The starting design was a 70-residue minibinder that laid its second and third helices against HigA, a bacterial addiction module antidote protein.

Target: MKMHNPPHPGLVLREYIEGMKIGEVAQKLGVSRISLSRILNGKTAITPEMATRIGLALNNSPSMWLGMQADYDLWQIEQNQTFHITPIYA

Starting binder: DELEEIFEKFLKKAKGVLSEEQLKLFAAYFRARAKEARRKGSEEEAPEDIIEFVRINFEHFFAELAKEQQ

Modelled complex:
Amino acid sequence: MKMHNPPHPGLVLREYIEGMKIGEVAQKLGVSRISLSRILNGKTAITPEMATRIGLALNNSPSMWLGMQADYDLWQIEQNQTFHITPIYA
Amino acid sequence: DELEEIFEKFLKKAKGVLSEEQLKLFAAYFRARAKEARRKGSEEEAPEDIIEFVRINFEHFFAELAKEQQ
């Protein structure tokens, strides 16, 4: 389900791990605390590798996390850019 | 808390249609957006931005549900 004006997916991840220690979550994900913190603050994208780590750790779909990142990125493009492109298949 | 009331109204309407996993995801989205607005607590836009977020996503979501049920 695509959201209108979605928050950065890292902010959504923050809700999923609310109440957990960030350092312990980073250790379970196999990443540095700094790397996780940047995602949780919306400063860096959830890559496919990170989506996989998160999906395994939280027992949900990696494509859910990656899809949320894609939706966020597309929303940012729609707000900040205009394209003049004619469809190839009319 | 008007954001909580709006959100609970959404969940009540969606409960029979969405899976528990979908409801959890939507709740996380709304809480993330609400917390972001509080952190940015500008006088001019924070509550209105969140009300707009919830309203538009309610309308979009229920329009899609109506299509699926026809």
């Amino acid at each position: 389900m695509k959201m209108h004006n979605p928050p950065h997916p890292g902010l959504v991840l923050r809700e999923y791990i609310e109440g957990m220690k960030i350092g312990e979550v980073a250790q379970k994900l196999g990443v540095s605390r700094i790397s996780l913190s940047r995602i949780l603050n919306g400063k860096t994208a959830i890559t496919p590798e990170m989506a996989t780590r998160i999906g395994l750790a939280l027992n949900n779909s990696p494509s859910m996390w990656l899809g949320m990142q894609a939706d966020y990125d597309l929303w940012q493009i729609e707000q900040n850019q205009t394209f003049h492109i004619t469809p190839i298949y009319a | 808390d008007e954001l909580e009331e709006i959100f609970e109204k959404f969940l009540k309407k969606a409960k029979g249609v969405l899976s528990e996993e979908q409801l959890k995801l939507f709740a996380a989205y709304f809480r993330a957006r609400a917390k972001e607005a509080r952190r940015k607590g500008s006088e001019e836009e924070a509550p209105e931005d969140i009300i707009e977020f919830v309203r538009i996503n309610f309308e979009h979501f229920f329009a899609e549900l109506a299509k699926e049920q026809q």

Helix 2 covered the target's Pro7, Leu11, Val12, Tyr16, Met64 and Met68 and formed salt bridges with Glu15 and Glu18. Helix 3 followed the target's N-terminal loop. All structures and outcomes here were computed, not measured. Below, swapped residues are always the binder's, and the residues they touch are the target's. The best design so far served as the template.

The first variant changed phenylalanine 61, resting against Met1, to valine. The predicted outcome was a wash, so the template stayed. Valine only grazed Met1, suggesting that this contact contributed little.

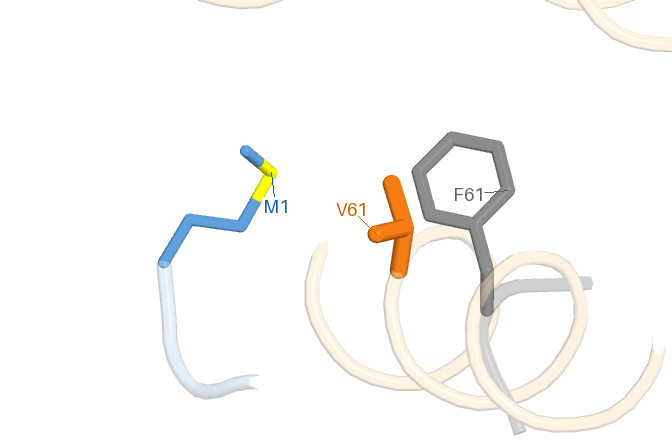
Phenylalanine 61 to valine beside Met1, with the old side chain gray, the new orange and the target blue. Only one of the repeated predictions is pictured each time, with dashes for its possible hydrogen bonds; the description keeps to bonds found in a majority of the models.

Glutamate 21, brushing Asn60, became glutamine. The binder was expected to attach about as firmly, and the swap was dropped. Glutamine met Asn59 and hydrogen-bonded to the Leu58 backbone, but lost packing on Met3 and Met68 may have offset this.

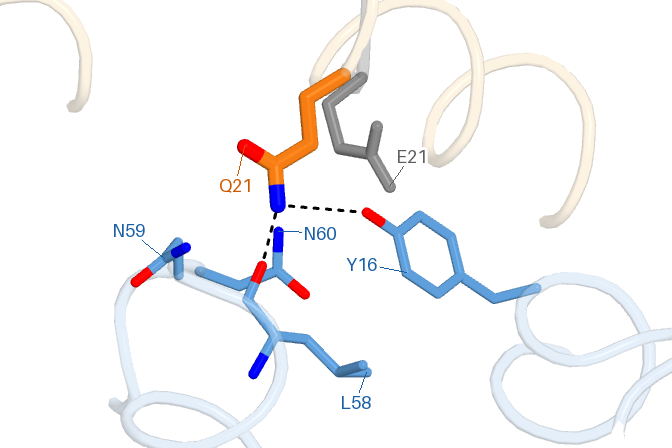
Glutamate 21 to glutamine near Leu58, Asn59 and Asn60, with the old binder overlaid on the new pose.

Next came lysine 24 to proline, leucine 25 to valine and arginine 33 to lysine. Lysine had touched Tyr16, leucine Met64 and Met68, and arginine, faintly, Asn5 and Pro7. The computed effect was unfavorable. The binder shifted, bringing valine to Leu11 and Val12 and the new lysine to Asp71. Proline may have disturbed helix 2, though it was not tested alone.

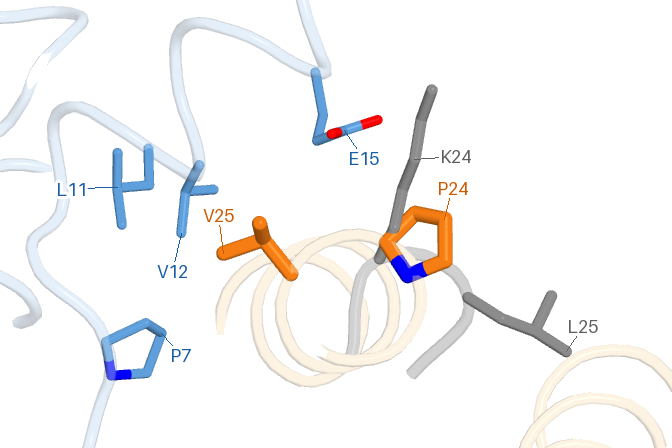
Leucine 25 to valine and lysine 24 to proline near Leu11, Val12 and Glu15, with the old binder overlaid on the new pose.

Another variant combined glutamate 21 to asparagine, leucine 25 to aspartate, phenylalanine 53 to glutamate and histidine 60 to isoleucine. Phenylalanine had covered Met3 and Pro7, while histidine skimmed Lys2. The prediction was a gain, and this became the template. Aspartate hydrogen-bonded to Tyr16 and Asn60, and asparagine to the Asn59 backbone. Glutamate met His4, and isoleucine lay along Met1, Lys2 and Met3. Both polar anchoring and loop packing plausibly helped.

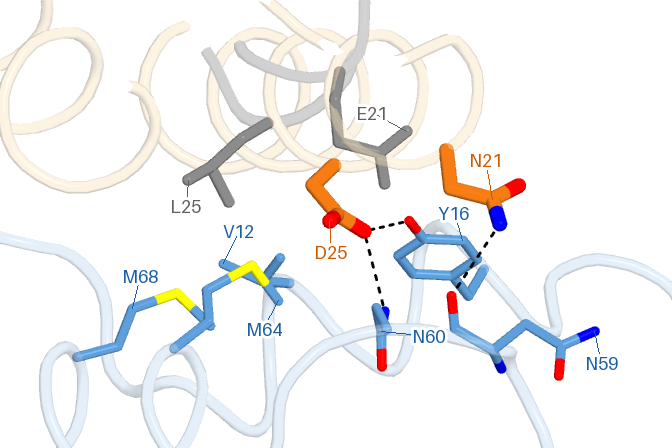
Leucine 25 to aspartate and glutamate 21 to asparagine near Tyr16, Asn59 and Asn60.

On helix 3, glutamate 64, close to Asp71, became arginine. The binder was predicted to hold more firmly, and the swap was kept. Arginine formed a salt bridge with Asp71, so the likely reason was that attraction replaced repulsion between two acids.

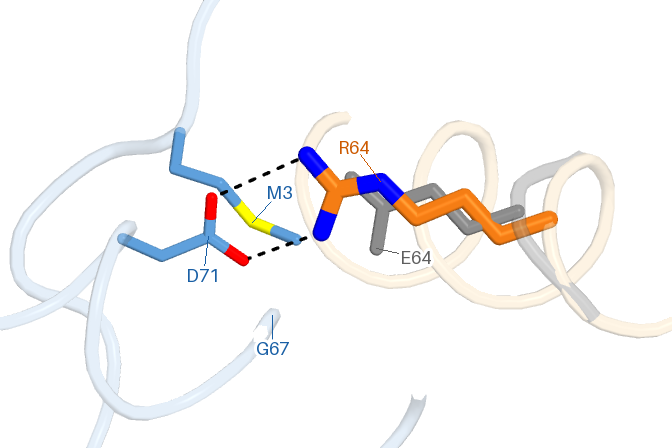
Glutamate 64 to arginine near Gly67 and Asp71.

Aspartate 25 to isoleucine came with glutamate 53 to aspartate and asparagine 57 to histidine. Asparagine had touched Met3 and bonded to the His4 backbone. The modelled effect was unfavorable. Histidine preserved that bond, but isoleucine could not hydrogen-bond to Tyr16 and Asn60, a plausible cost.

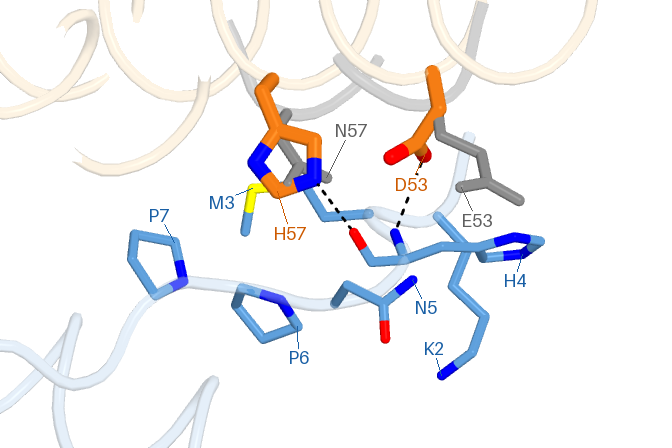
Asparagine 57 to histidine and glutamate 53 to aspartate near Met3, His4 and Pro6.

Asparagine 21 then became glutamine, alanine 28 lysine and glutamate 36 glutamine. Alanine had rested on Tyr16, and glutamate had hardly reached Asn5. The computed result was a gain, and all three entered the template. Position 21 gave up its hydrogen bond, but lysine bonded to the Glu15 backbone and position 36 to the Asn5 backbone, perhaps securing helix 2 at two points.

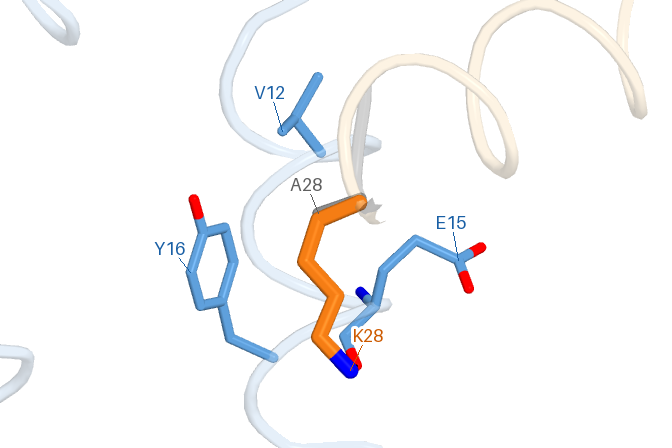
Alanine 28 to lysine near Val12, Glu15 and Tyr16.

The next swaps were lysine 28 to methionine, arginine 33 to alanine and lysine 40 to glutamine. Arginine had been bonding to the His4 backbone, while position 40 had no regular partner. Expected binding was about equally firm, leaving the template unchanged. Two backbone bonds disappeared, but methionine still lay against Glu15 and Tyr16, which may have sufficed.

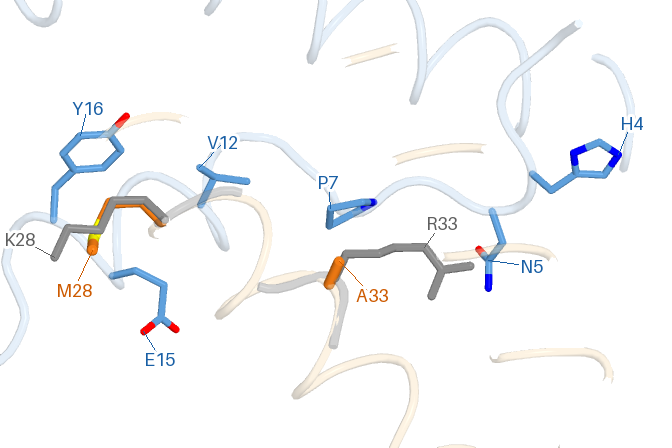
Lysine 28 to methionine and arginine 33 to alanine near His4, Glu15 and Tyr16.

Tyrosine 29, seated on Pro7 and Met68, became methionine, alongside glutamate 53 to arginine and isoleucine 60 to valine, both facing the N-terminal loop. The predicted effect was strongly unfavorable. Arginine and valine kept their positions' partners, whereas methionine lost Met68. The missing aromatic ring was one possible cause.

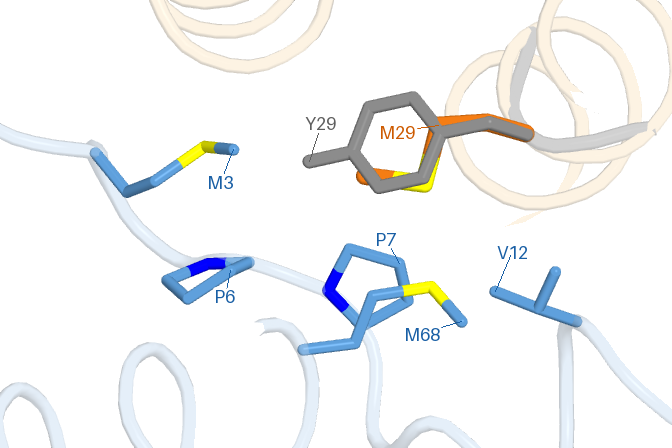
Tyrosine 29 to methionine near Pro7 and Met68.

Glutamine 21 to leucine, aspartate 25 to arginine, tyrosine 29 to phenylalanine and asparagine 57 to alanine altered residues touching Asn59, Tyr16, Pro7 and His4, respectively. Against the template, the computed outcome was a large loss. The binder could not be placed reliably, so blaming the removed hydrogen-bonding groups at 25 and 57 remained a guess.

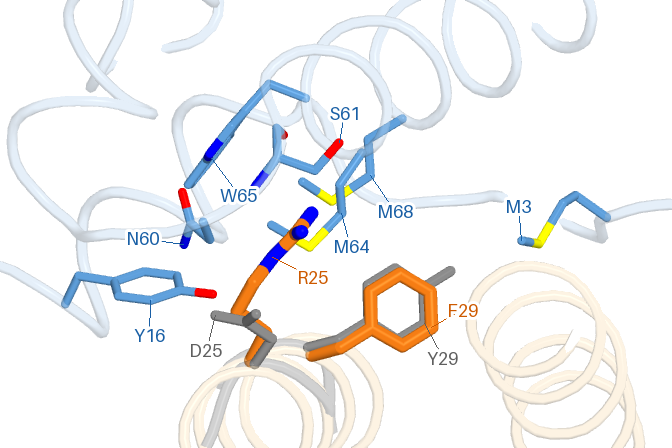
Aspartate 25 to arginine and tyrosine 29 to phenylalanine near Tyr16, Asn60 and Met68, overlaid on the template's pose.

Glutamine 21 to lysine and isoleucine 60 to phenylalanine accompanied leucine 65 to methionine, where leucine had leaned on Met64. This binder was expected to attach far less firmly. The first two positions kept their partners, while methionine scarcely reached Met64. Poorer fit was possible, but the contacts did not explain so large a drop.

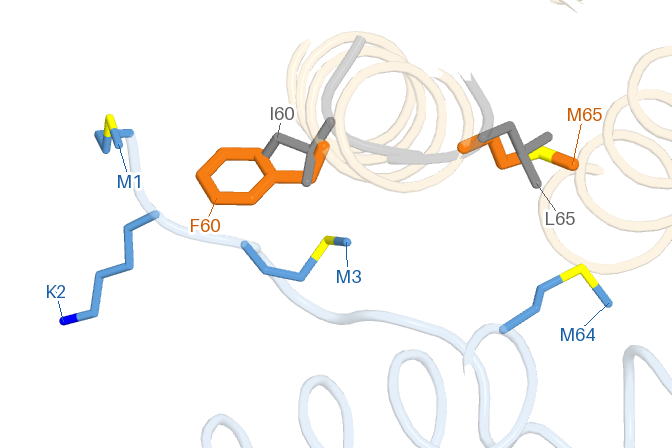
Isoleucine 60 to phenylalanine and leucine 65 to methionine near Met1, Met3 and Met64.

Aspartate 25 to glutamate was combined with arginine 31 to methionine, glutamine 36 to phenylalanine and isoleucine 56 to valine. Arginine had touched Glu15, and isoleucine Met1 and His4. The modelled effect was sharply unfavorable. Hydrogen bonds to Tyr16, Asn60 and Asn5 vanished, and valine lost His4. Glutamate retained aspartate's charge but was perhaps too long for its site.

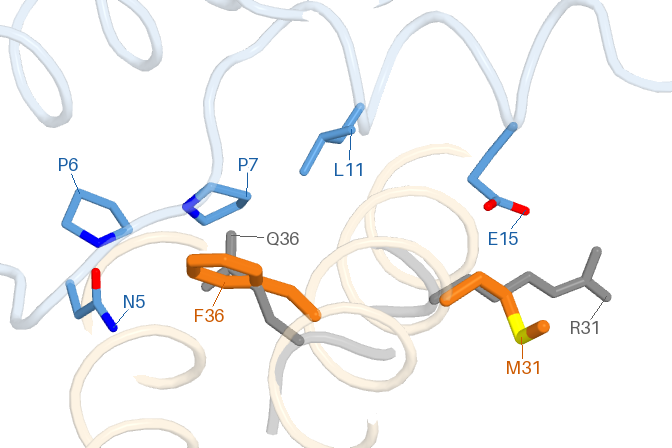
Glutamine 36 to phenylalanine and arginine 31 to methionine near Asn5, Pro7 and Glu15.

Lysine 28, bonded to the Glu15 backbone, was then swapped alone for methionine. The prediction was a wash, and lysine stayed. Packing on Glu15 and Tyr16 persisted without the bond, suggesting that it was dispensable.

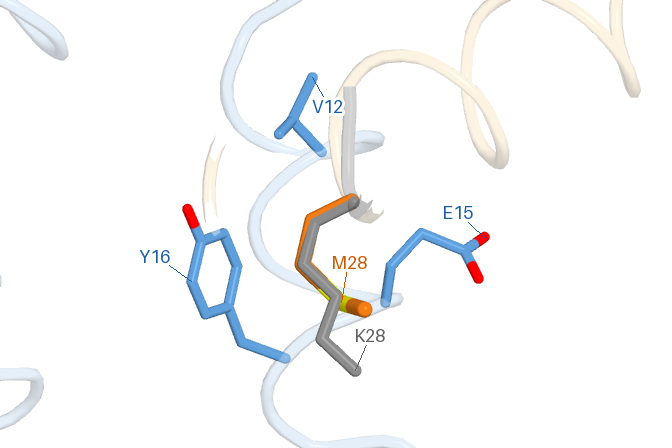
Lysine 28 to methionine beside Glu15 and Tyr16.

Lysine 28 to methionine returned with tyrosine 29 to phenylalanine and serine 42 to threonine, the serine having no lasting contact. Predicted attachment was about as firm, and the template stood. Phenylalanine kept Pro7 and Met68 and added Met3, implying that the ring mattered more than the hydroxyl.

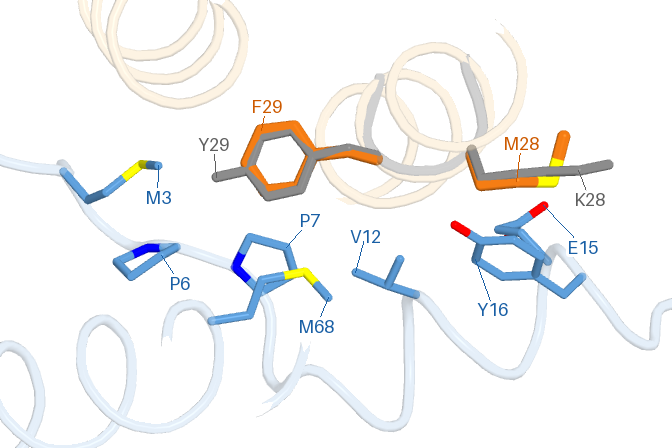
Tyrosine 29 to phenylalanine and lysine 28 to methionine near Pro7, Tyr16 and Met68.

Lysine 24, by now without a stable partner, became tyrosine. The computed effect was essentially null, and the swap was not kept. Tyrosine reached Tyr16, but more packing there apparently added little.

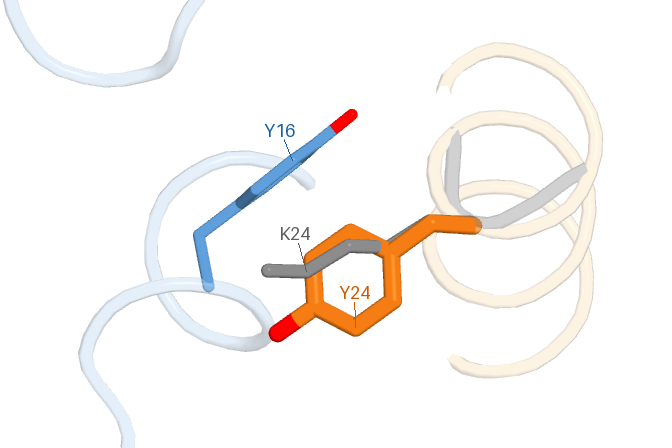
Lysine 24 to tyrosine beside Tyr16.

Phenylalanine 30 to leucine, arginine 33 to alanine, glutamate 59 to tyrosine and phenylalanine 61 to leucine came together. Position 30 had no steady partner, 33 bonded to His4, 59 touched Met1, and 61 now covered Met64 and Met68. The predicted outcome was a heavy loss. The binder's Leu61 lost both methionines, so a ring that was expendable at the start may have become important with new partners. The swap at 30 might also have loosened the binder's fold.

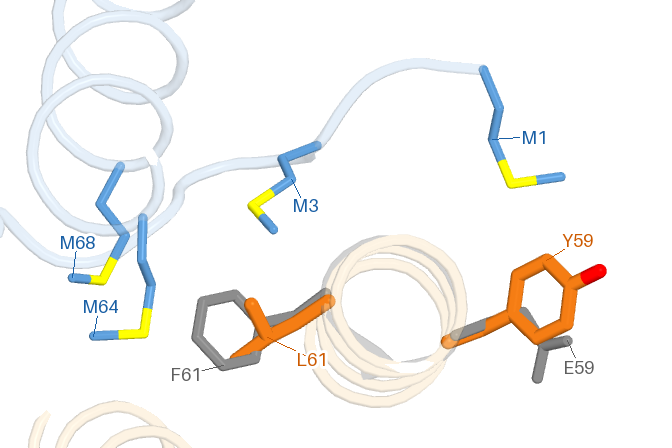
Phenylalanine 61 to leucine and glutamate 59 to tyrosine near Met1, Met64 and Met68.

Arginine 33, with its bond to the His4 backbone, was changed to alanine alone. The binder was expected to hold about equally well, and arginine remained. Alanine made no steady contact, suggesting that this swap by itself had not caused the preceding loss.

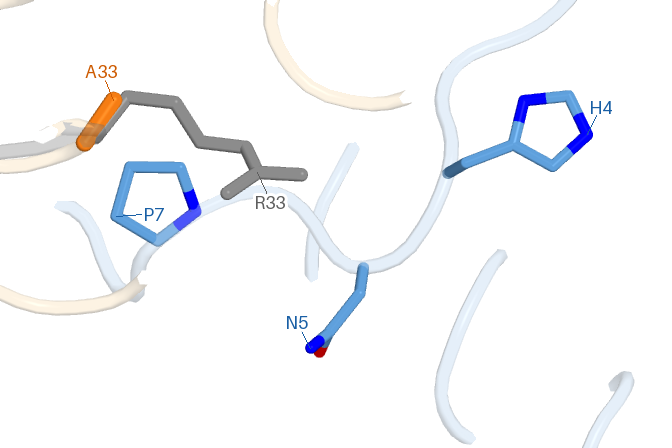
Arginine 33 to alanine near His4, Asn5 and Pro7.

Lysine 28 to leucine, tyrosine 29 to phenylalanine, glutamine 36 to histidine and glutamate 53 to glutamine changed residues touching Glu15, Met68, Asn5 and His4, respectively. The modelled effect was unfavorable. Packing largely survived and histidine added hydrogen bonds to Asn5 and Pro6, so the contacts offered no clear explanation.

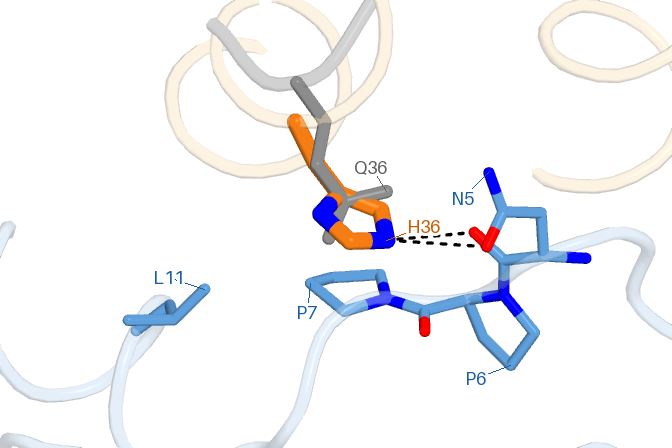
Glutamine 36 to histidine near Asn5, Pro6 and Pro7.

The best design carried Gln21, Asp25, Lys28, Gln36, Glu53, Ile60 and Arg64. It was predicted to bind far better than the start, with a confidently modelled interface.

Final binder: DELEEIFEKFLKKAKGVLSEQQLKDFAKYFRARAKQARRKGSEEEAPEDIIEEVRINFEIFFARLAKEQQ

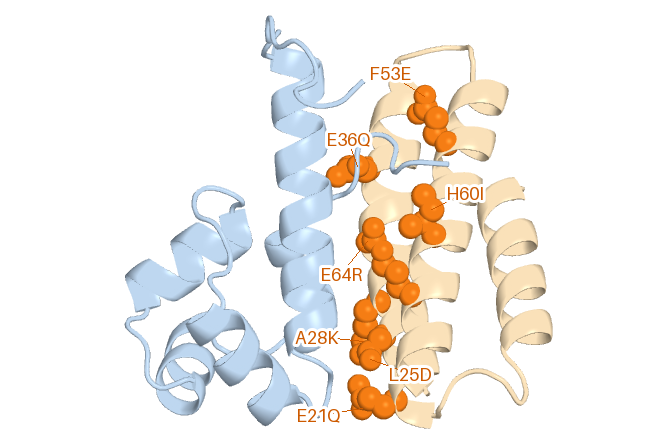
The final complex, with the target pale blue, the binder pale orange and side chains changed from the start as orange spheres.

Against HigA, the predictions favored precise polar contacts around a hydrophobic patch. On binder helix 2, that meant a short acid at 25 for Tyr16 and Asn60, an aromatic ring at 29 for Pro7 and Met68, and probably glutamine at 36 for the Asn5 backbone. Lysine and methionine served alike at 28, while 24 tolerated tyrosine and 33 alanine.

On helix 3, the clearest preference was a positive charge at 64 opposite Asp71, the only gain traced to a single swap. Grouped swaps also pointed to asparagine at 57 and isoleucine at 60 along the target's N-terminal loop, with phenylalanine at 61 and leucine at 65 over Met64. The predictions argued against an acid facing Asp71 and, less directly, against proline in helix 2, replacing the binder's Asp25, or removing rings that rested on Met68. Extra contacts alone did not reliably improve predicted binding.